Reshaping a nanobody against a helical WXG100 protein

The starting design is a 121-residue nanobody that lies against the helices of a WXG100 family type VII secretion target from Dermabacter. All structures and binding effects described here are predicted by computation, and none has been measured in the laboratory.

Target sequence: MMKGMDPGSVETMAGELESLAVSLRDTGSNAVNMVQSLEWAGEDRENFLAQLGTLAHAGDDNAARLGLLAENARGQVAEQRAASSAG

Starting design: EVQLVESGGGLVQAGGSLRLSCAASGRTDSIYAVGWFRQAPGKERTFVARIRWSDGSTYYADSVKGRFTISRDNAKNTVYLQMNSLKPEDTAIYYCAAGQLISGLLLYAYWGQGTQVTVSS

Co-folded model of the target and the binder:
């Protein structure tokens, strides 16, 4: 239970977390598209792709974690609503 | 996800040879290329060689061209780096990385833990 917050505020927060997750993935996709449009070859390109790959992977992991936080928050609200209704 | 495990590192005298292995497991059907990178103490990790999965084409850093050979064994999902004529400057931790196509761009998203290569003079 998220104490000190009303259920509506928790739902708004969960929505914002999901929106942030989408934005992280969109930003990663935009960066990839920009690099793909460059005329670039050589060892420096391979080094950049290594660094970008690590960052893109971390970004996807963080987006997934934000989604899980949103889901957990919503689950706690649903539990609170069910408990209040049973009473 | 792809798991990568490097092996074959060690201590060798200058002029000697080592063969590194990179065993891939997991979603290996998603691999577009495998590359080797290396990181010397206090330096950035830098490109060494890569091999493309579809056609076996290779690309090498200038510093290793003619001395190192990258190859793969499709039956074992394993990529090798044969390192000949080793120099003290080749001393580094060697990492293999699996590249996937993301929106048509090769990105090295999955990495092994690294294997130490030390070349003594």
């Amino acid at each position: 239970m998220m104490k000190g917050m009303d259920p509506g505020s928790v739902e708004t927060m969960a929505g914002e977390l999901e929106s942030l997750a989408v934005s992280l993935r969109d930003t990663g996709s935009n960066a990839v598209n920009m690099v793909q449009s460059l005329e670039w070859a050589g060892e420096d390109r391979e080094n950049f792709l290594a660094q970008l790959g690590t960052l893109a992977h971390a970004g996807d992991d963080n987006a997934a974690r934000l989604g899980l936080l949103a889901e957990n928050a919503r689950g706690q609200v649903a539990e609170q609503r069910a408990a209040s209704s049973a009473g | 996800e792809v798991q990568l495990v490097e092996s074959g590192g060690g201590l060798v005298q200058a002029g000697g040879s080592l063969r590194l292995s990179c065993a891939a497991s997991g979603r290996t059907d998603s691999i577009y290329a495998v590359g080797w990178f290396r990181q010397a103490p206090g330096k950035e990790r830098t490109f060494v060689a890569r091999i493309r999965w579809s056609d076996g084409s290779t690309y090498y850093a200038d510093s290793v061209k003619g001395r190192f050979t990258i190859s793969r064994d499709n039956a074992k999902n394993t990529v090798y780096l044969q390192m000949n004529s080793l120099k003290p400057e080749d001393t580094a931790i060697y990492y293999c990385a699996a590249g996937q196509l993301i929106s048509g761009l090769l990105l090295y998203a999955y990495w092994g833990q690294g294997t130490q290569v030390t070349v003594s003079s």

Residues are numbered sequentially along each chain, not by an antibody convention. In the binder's CDR3 loop, Leu105 rests on target Val32, Val35 and Leu49, and Leu107 on target Leu52 and Gly53. Binder Tyr108 covers target Leu49 and Ala50 and hydrogen bonds to Glu46, while binder Tyr110 leans on target His57. From CDR2, Arg50 and Tyr59 also meet target Glu46. Framework residues Phe37, Phe47, Ala61, Asp62 and Trp111 line the target between Glu43 and Thr54. This design is the first running best.

Trial 1 tests Y59H+Y110S, and the variant is predicted to be a worse binder than the running best. Binder Tyr59 had lain against target Gly42 and Glu46 and hydrogen bonded to the backbone of Glu43, while binder Tyr110 had covered target His57. With both side chains shortened, the binder cannot be placed reliably. Lost aromatic packing is a plausible cause, but either mutation could be responsible.

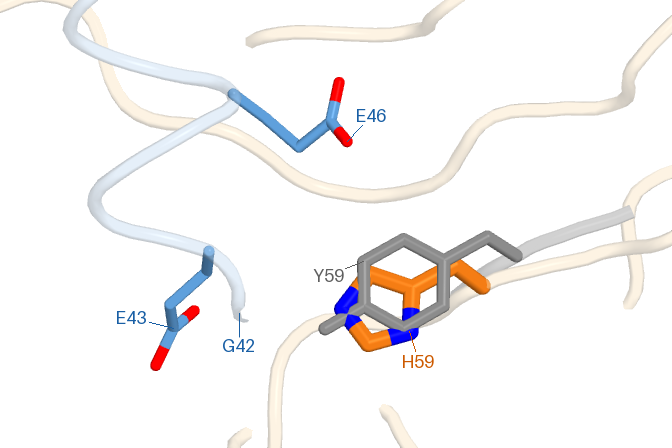
Y59H beside target Gly42, Glu43 and Glu46, with the old side chain gray, the new one orange and target residues blue. The close-ups each come from a single predicted structure, whose polar contacts are dashed; the text goes by what most predictions agree on, which may be fewer bonds.

In trial 2, the computed outcome of L106F is essentially no change, and the mutation is set aside. Binder Leu106 only grazes target Glu46 and Leu49, and phenylalanine does the same. In this version of the loop, the larger side chain apparently finds no extra surface to cover.

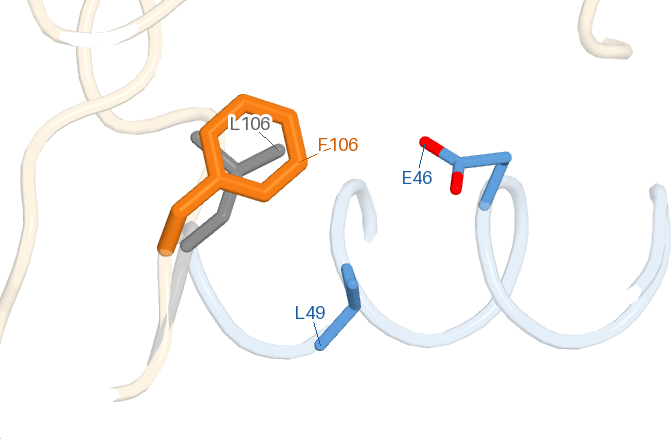
L106F near target Glu46 and Leu49.

Trial 3 makes Y110E, and the prediction is that binding is about unchanged, so the starting design stays. Glutamate skims target His57 where tyrosine had packed, and the salt bridge from binder Arg50 to target Glu46 also disappears. Neither contact seems indispensable here.

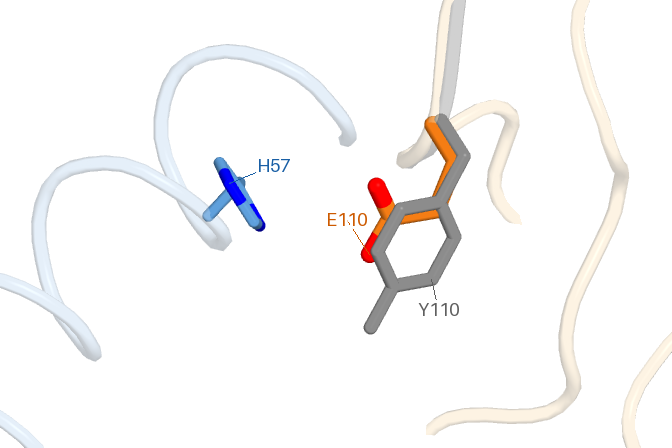
Y110E next to target His57.

The binder bearing L105H, in trial 4, is expected to engage the target less tightly than the running best. Leucine had occupied the nonpolar patch of target Val32, Val35 and Leu49, and the histidine variant has no well-defined binding position. A polar ring probably suits this patch poorly, since those side chains offer it no hydrogen bond partners.

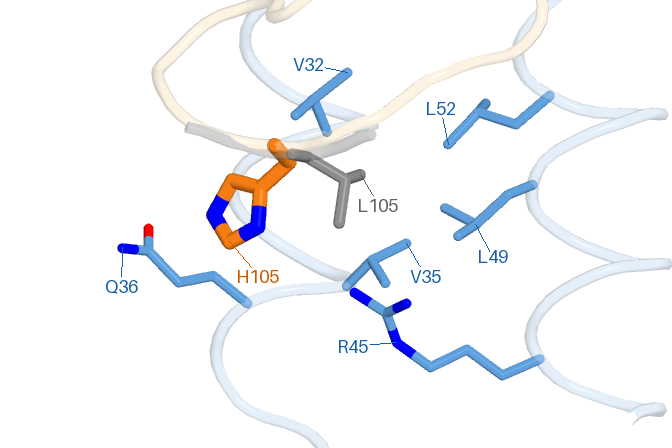
L105H among target Val32, Val35, Gln36 and Leu49.

Trial 5 brings Y108E+Y110Q, and predicted binding goes down. The tyrosines had contacted target Glu46, Leu49, Ala50 and His57, but the new complex is too uncertain to show what replaces those contacts. Because binder position 110 tolerated glutamate, suspicion falls on Y108E, which removes a ring and could put a negative charge near target Glu46.

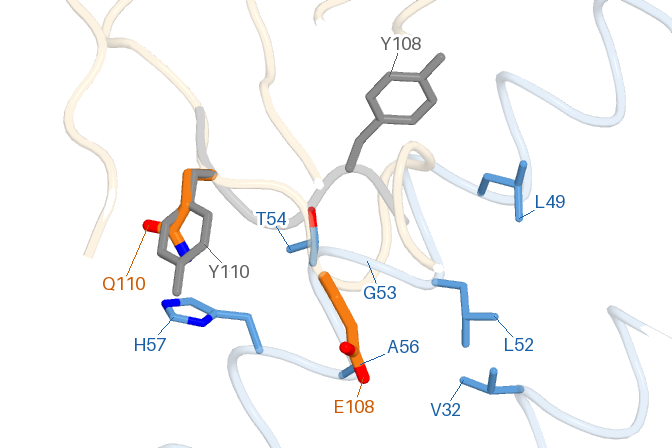
Y108E+Y110Q laid onto the earlier design's pose, with target Leu49, Gly53 and His57.

In trial 6, the Y108R+Y110R variant is modelled as a worse binder than the running best. Arginine might seem a good partner for target Glu46, yet no dependable arrangement emerges. A likely reading is that positive charge cannot replace the fit of binder Tyr108 over target Leu49 and Ala50, although the second arginine may contribute.

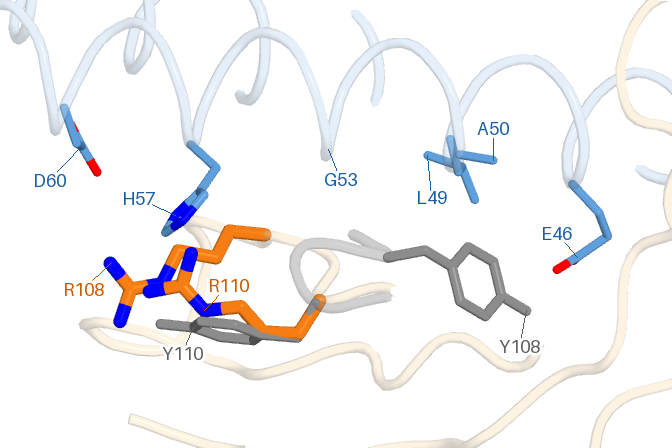
Y108R+Y110R laid onto the earlier design's pose, with target Glu46, Leu49, Ala50 and His57.

The predicted outcome of L107S+Y110W, trial 7, is a loss. Binder Leu107 had sat against target Leu52 and Gly53, and the variant's placement is unresolved. Glycine leaves room on a helix surface that leucine can fill and a small polar serine probably cannot. The bulk of tryptophan near target His57 is another possible cause.

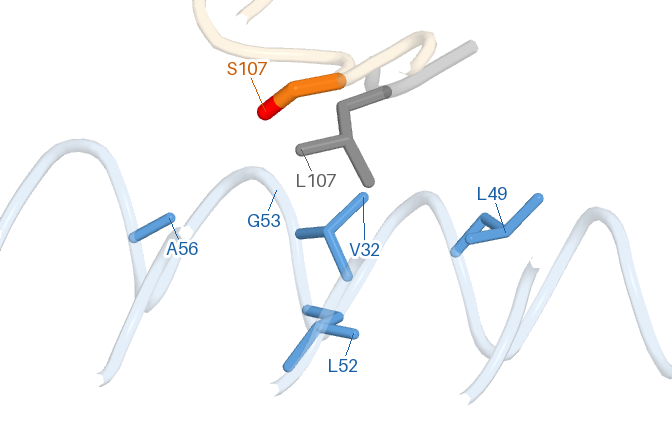
L107S facing target Val32, Leu49, Leu52 and Gly53.

Trial 8 makes R50N, and computed binding is weakened. Binder Arg50 had formed a salt bridge with target Glu46, and with the shorter, neutral asparagine the binder finds no clear seat. Since that bridge vanished harmlessly in trial 3, arginine's reach or its general charge near an acidic surface may matter more than the exact pairing.

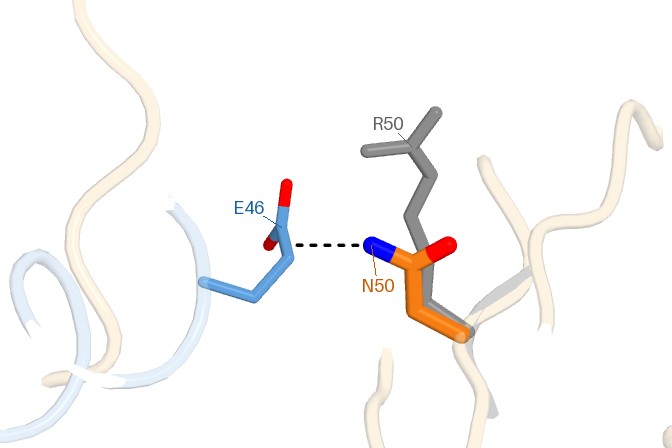
R50N opposite target Glu46.

In trial 9, the binder bearing L105Q+L106N+Y108W is predicted to hold the target less tightly than the running best. Two leucines become polar amides near the patch around target Leu49, and tryptophan lacks the hydroxyl that binder Tyr108 offered target Glu46. Any of these could hurt, and the new contacts are too uncertain to separate them.

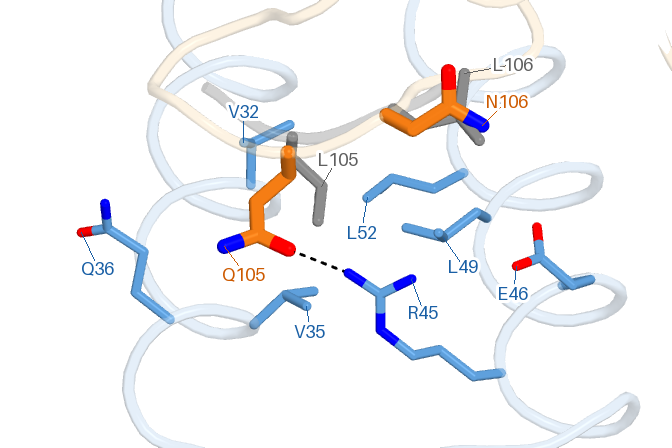
L105Q+L106N near target Val32, Val35, Glu46 and Leu49.

With W53L+S103N+L105I in trial 10, predicted binding stays about level, and none of the mutations is kept. Binder position 53 has no consistent target contact before or after. Binder Asn103 hydrogen bonds to target Asn33 and makes a backbone hydrogen bond with Gln36, both of which serine had only brushed. Binder Ile105 keeps target Val32 and Val35 but trades Leu49 for Gln36, and binder Leu107 loses target Gly53. The gains and losses may cancel.

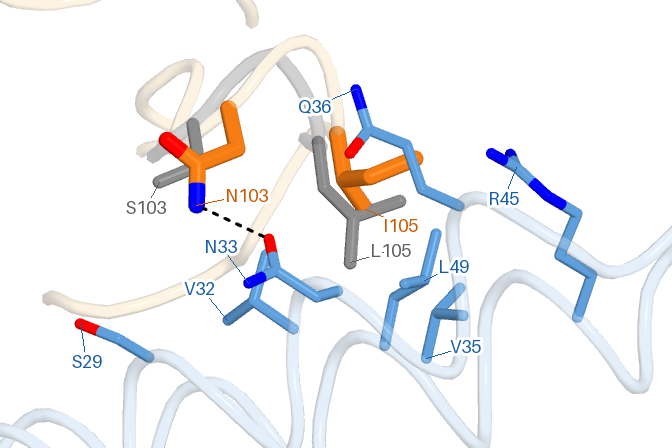
S103N+L105I beside target Val32, Asn33, Val35 and Gln36.

Trial 11 tests S103P+A109Y, and the variant is predicted to be a better binder than the running best. Binder Ala109 had scarcely reached target Gly53 and His57. Tyrosine extends across target Ala56, His57 and Asp60 and hydrogen bonds to Asp60. Binder Pro103 only brushes target Gln36, and binder Phe37 gains contact with target Glu46. The contacts point to the tyrosine, though proline could help by stiffening the loop. Both mutations are carried forward.

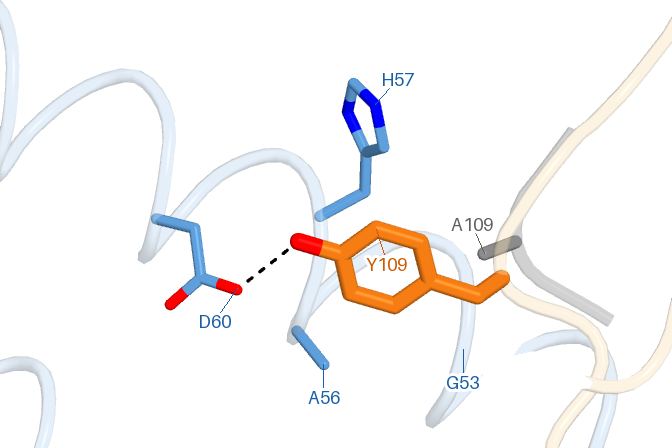
A109Y alongside target Gly53, Ala56, His57 and Asp60.

In trial 12, the computed outcome of L107I+Y110E is a loss. In the running best, binder Leu107 touches target Val32, Leu49, Leu52 and Gly53, whereas isoleucine keeps only Gly53. Binder Glu110 again skims target His57, and binder Tyr108 gains a backbone hydrogen bond with target Leu49. As Y110E alone was neutral in the starting design, the likelier cause is isoleucine, which branches closer to the backbone and fills space differently.

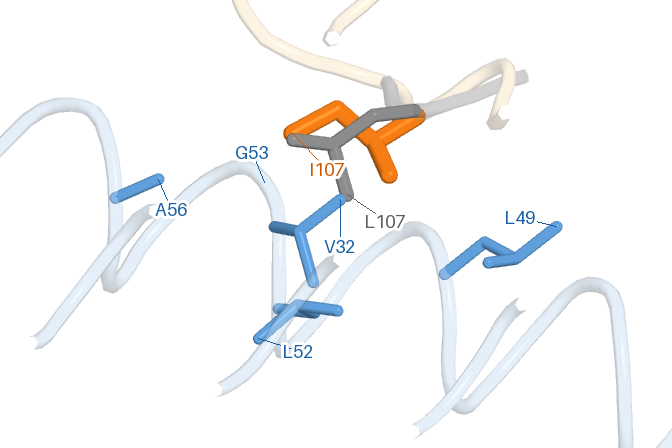
L107I against target Val32, Leu49, Leu52 and Gly53.

Trial 13 combines Y59K+L107I+Y108F, and predicted binding is greatly weakened, with no trustworthy placement of the binder. Besides repeating the isoleucine, the variant removes the ring lying on target Gly42, Glu43 and Glu46 and the hydroxyl that binder Tyr108 offers Glu46. Several contacts are probably disturbed together, and their shares cannot be assigned.

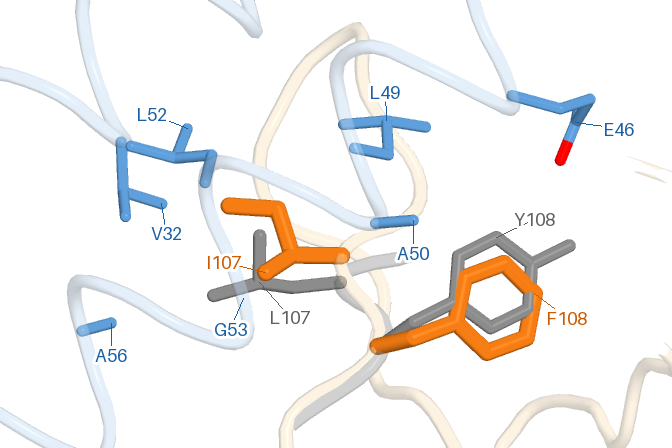
L107I+Y108F laid onto the earlier design's pose, with target Glu46, Leu49, Ala50 and Gly53.

The binder bearing Q100R+I102Y+L105G, in trial 14, is expected to engage the target more tightly than the running best. Binder Gln100 had made no lasting contact, but arginine forms a salt bridge with target Asp60. Binder Ile102 had only grazed target Val32, whereas tyrosine lies over Gly28, Ser29 and Val32, where small residues leave room for a ring. Elsewhere, binder Tyr108 gains a backbone hydrogen bond with target Leu49, and binder Tyr110 loses its packing on target His57.

Glycine at binder position 105 gives up leucine's packing on target Val32 and Gln36 and a backbone hydrogen bond to Gln36. The new contacts may outweigh that cost, or glycine may let the loop settle differently. All three mutations are carried forward.

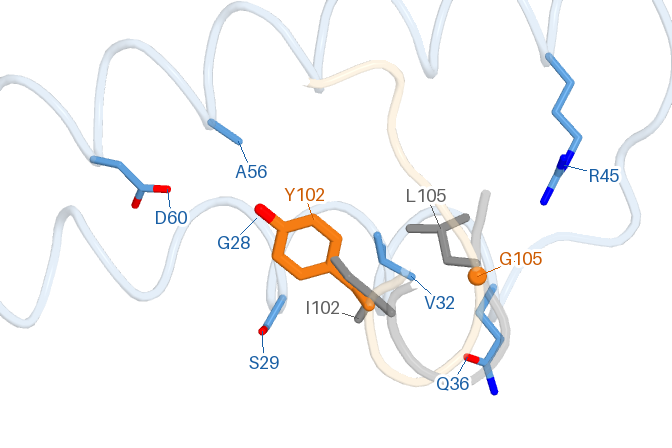
I102Y+L105G near target Gly28, Ser29, Val32 and Gln36.

Trial 15 makes Y109M, and predicted binding falls steeply. Methionine packs against target Gly53, Ala56 and His57 but loses tyrosine's packing and hydrogen bond with Asp60. Binder Arg100 also loses its salt bridge, and binder Tyr108 its backbone bond. Binder Tyr102 exchanges target Ser29 for Ala56 and Asp60, and binder Leu106 gains a backbone hydrogen bond to target Gln36. This single mutation isolates the value of Tyr109, which appears both to grip Asp60 and to organize the loop.

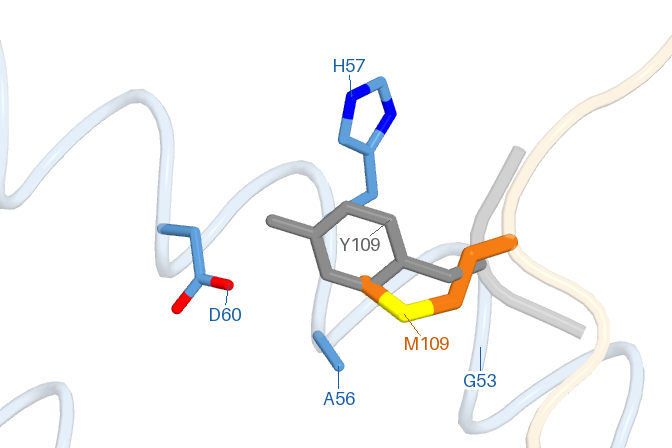
Y109M beside target Gly53, Ala56, His57 and Asp60.

Trial 16 returns to L106F, and the variant is computed to be a better binder than the running best. Leucine had only brushed target Val32 and Leu49, but phenylalanine now rests on Leu49, and the salt bridge from binder Arg50 to target Glu46 is regained. The same mutation was neutral in trial 2, so the intervening CDR3 changes, perhaps the adjacent Gly105, seem to let the ring reach the target. It is carried forward.

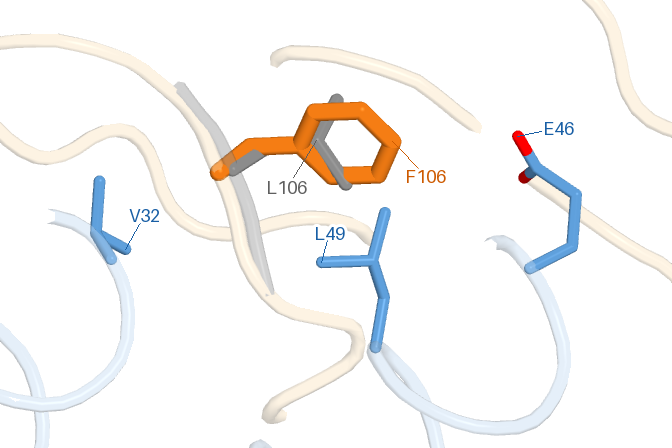
L106F near target Val32, Glu46 and Leu49.

In trial 17, the predicted outcome of Y59E+Y102G is a large loss. Binder Glu59 hardly reaches target Gly42 and Glu43, losing tyrosine's packing and hydrogen bond while bringing negative charge to an acidic region. Binder Gly102 leaves target Gly28, Ser29 and Val32. Binder Leu107 also loses target Gly28 and binder Tyr108 its backbone bond, although binder Phe106 gains a backbone hydrogen bond to target Gln36. Removing either ring could plausibly account for the drop.

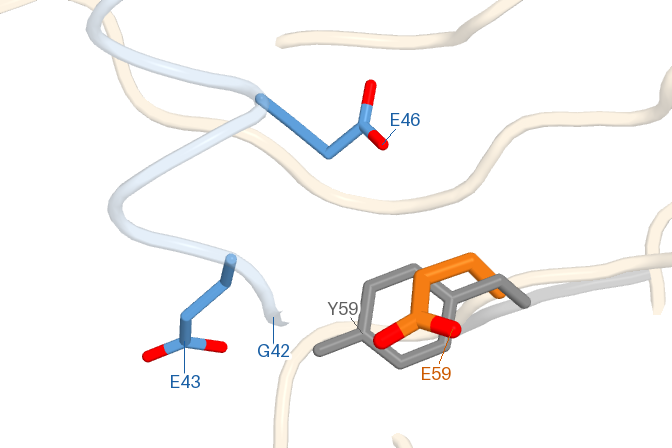
Y59E beside target Gly42, Glu43 and Glu46.

The best design overall is that of trial 16, carrying Q100R+I102Y+S103P+L105G+L106F+A109Y. It is predicted to bind far better than the starting design, and its interface is modelled with confidence.

Final design: EVQLVESGGGLVQAGGSLRLSCAASGRTDSIYAVGWFRQAPGKERTFVARIRWSDGSTYYADSVKGRFTISRDNAKNTVYLQMNSLKPEDTAIYYCAAGRLYPGGFLYYYWGQGTQVTVSS

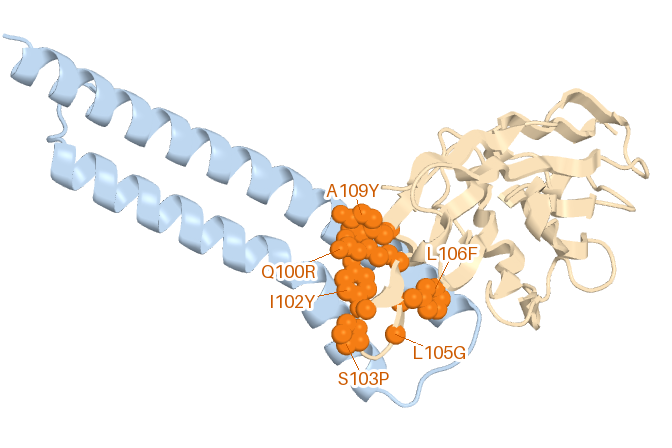
The final complex, with the target pale blue, the binder pale orange and side chains that differ from the start as orange spheres.

The predictions favor a binder that covers the target's helices with aromatic and nonpolar side chains and supplies partners for two acidic residues. Around target Glu46, they favor binder Arg50, Tyr59 and Tyr108, supported by framework Phe37 and Phe47, with Trp111 nearby on target Ala50 and Thr54. At target Asp60, they favor binder Tyr109, accompanied by Arg100. Over target Gly28, Val32, Leu49, Leu52 and Gly53, they favor binder Tyr102, Leu107 and, once the loop is remodelled, Phe106. The support for Arg100 and Tyr102 comes only from combined mutations.

On the binder, the predictions argue against asparagine at 50, histidine at 105 and methionine at 109. Less directly, they discourage replacing Leu107, even with isoleucine, or the tyrosines at 59, 102 and 108. Positions 53, 103 and 110 look more permissive, and position 105 accepts isoleucine or glycine in the combinations tried.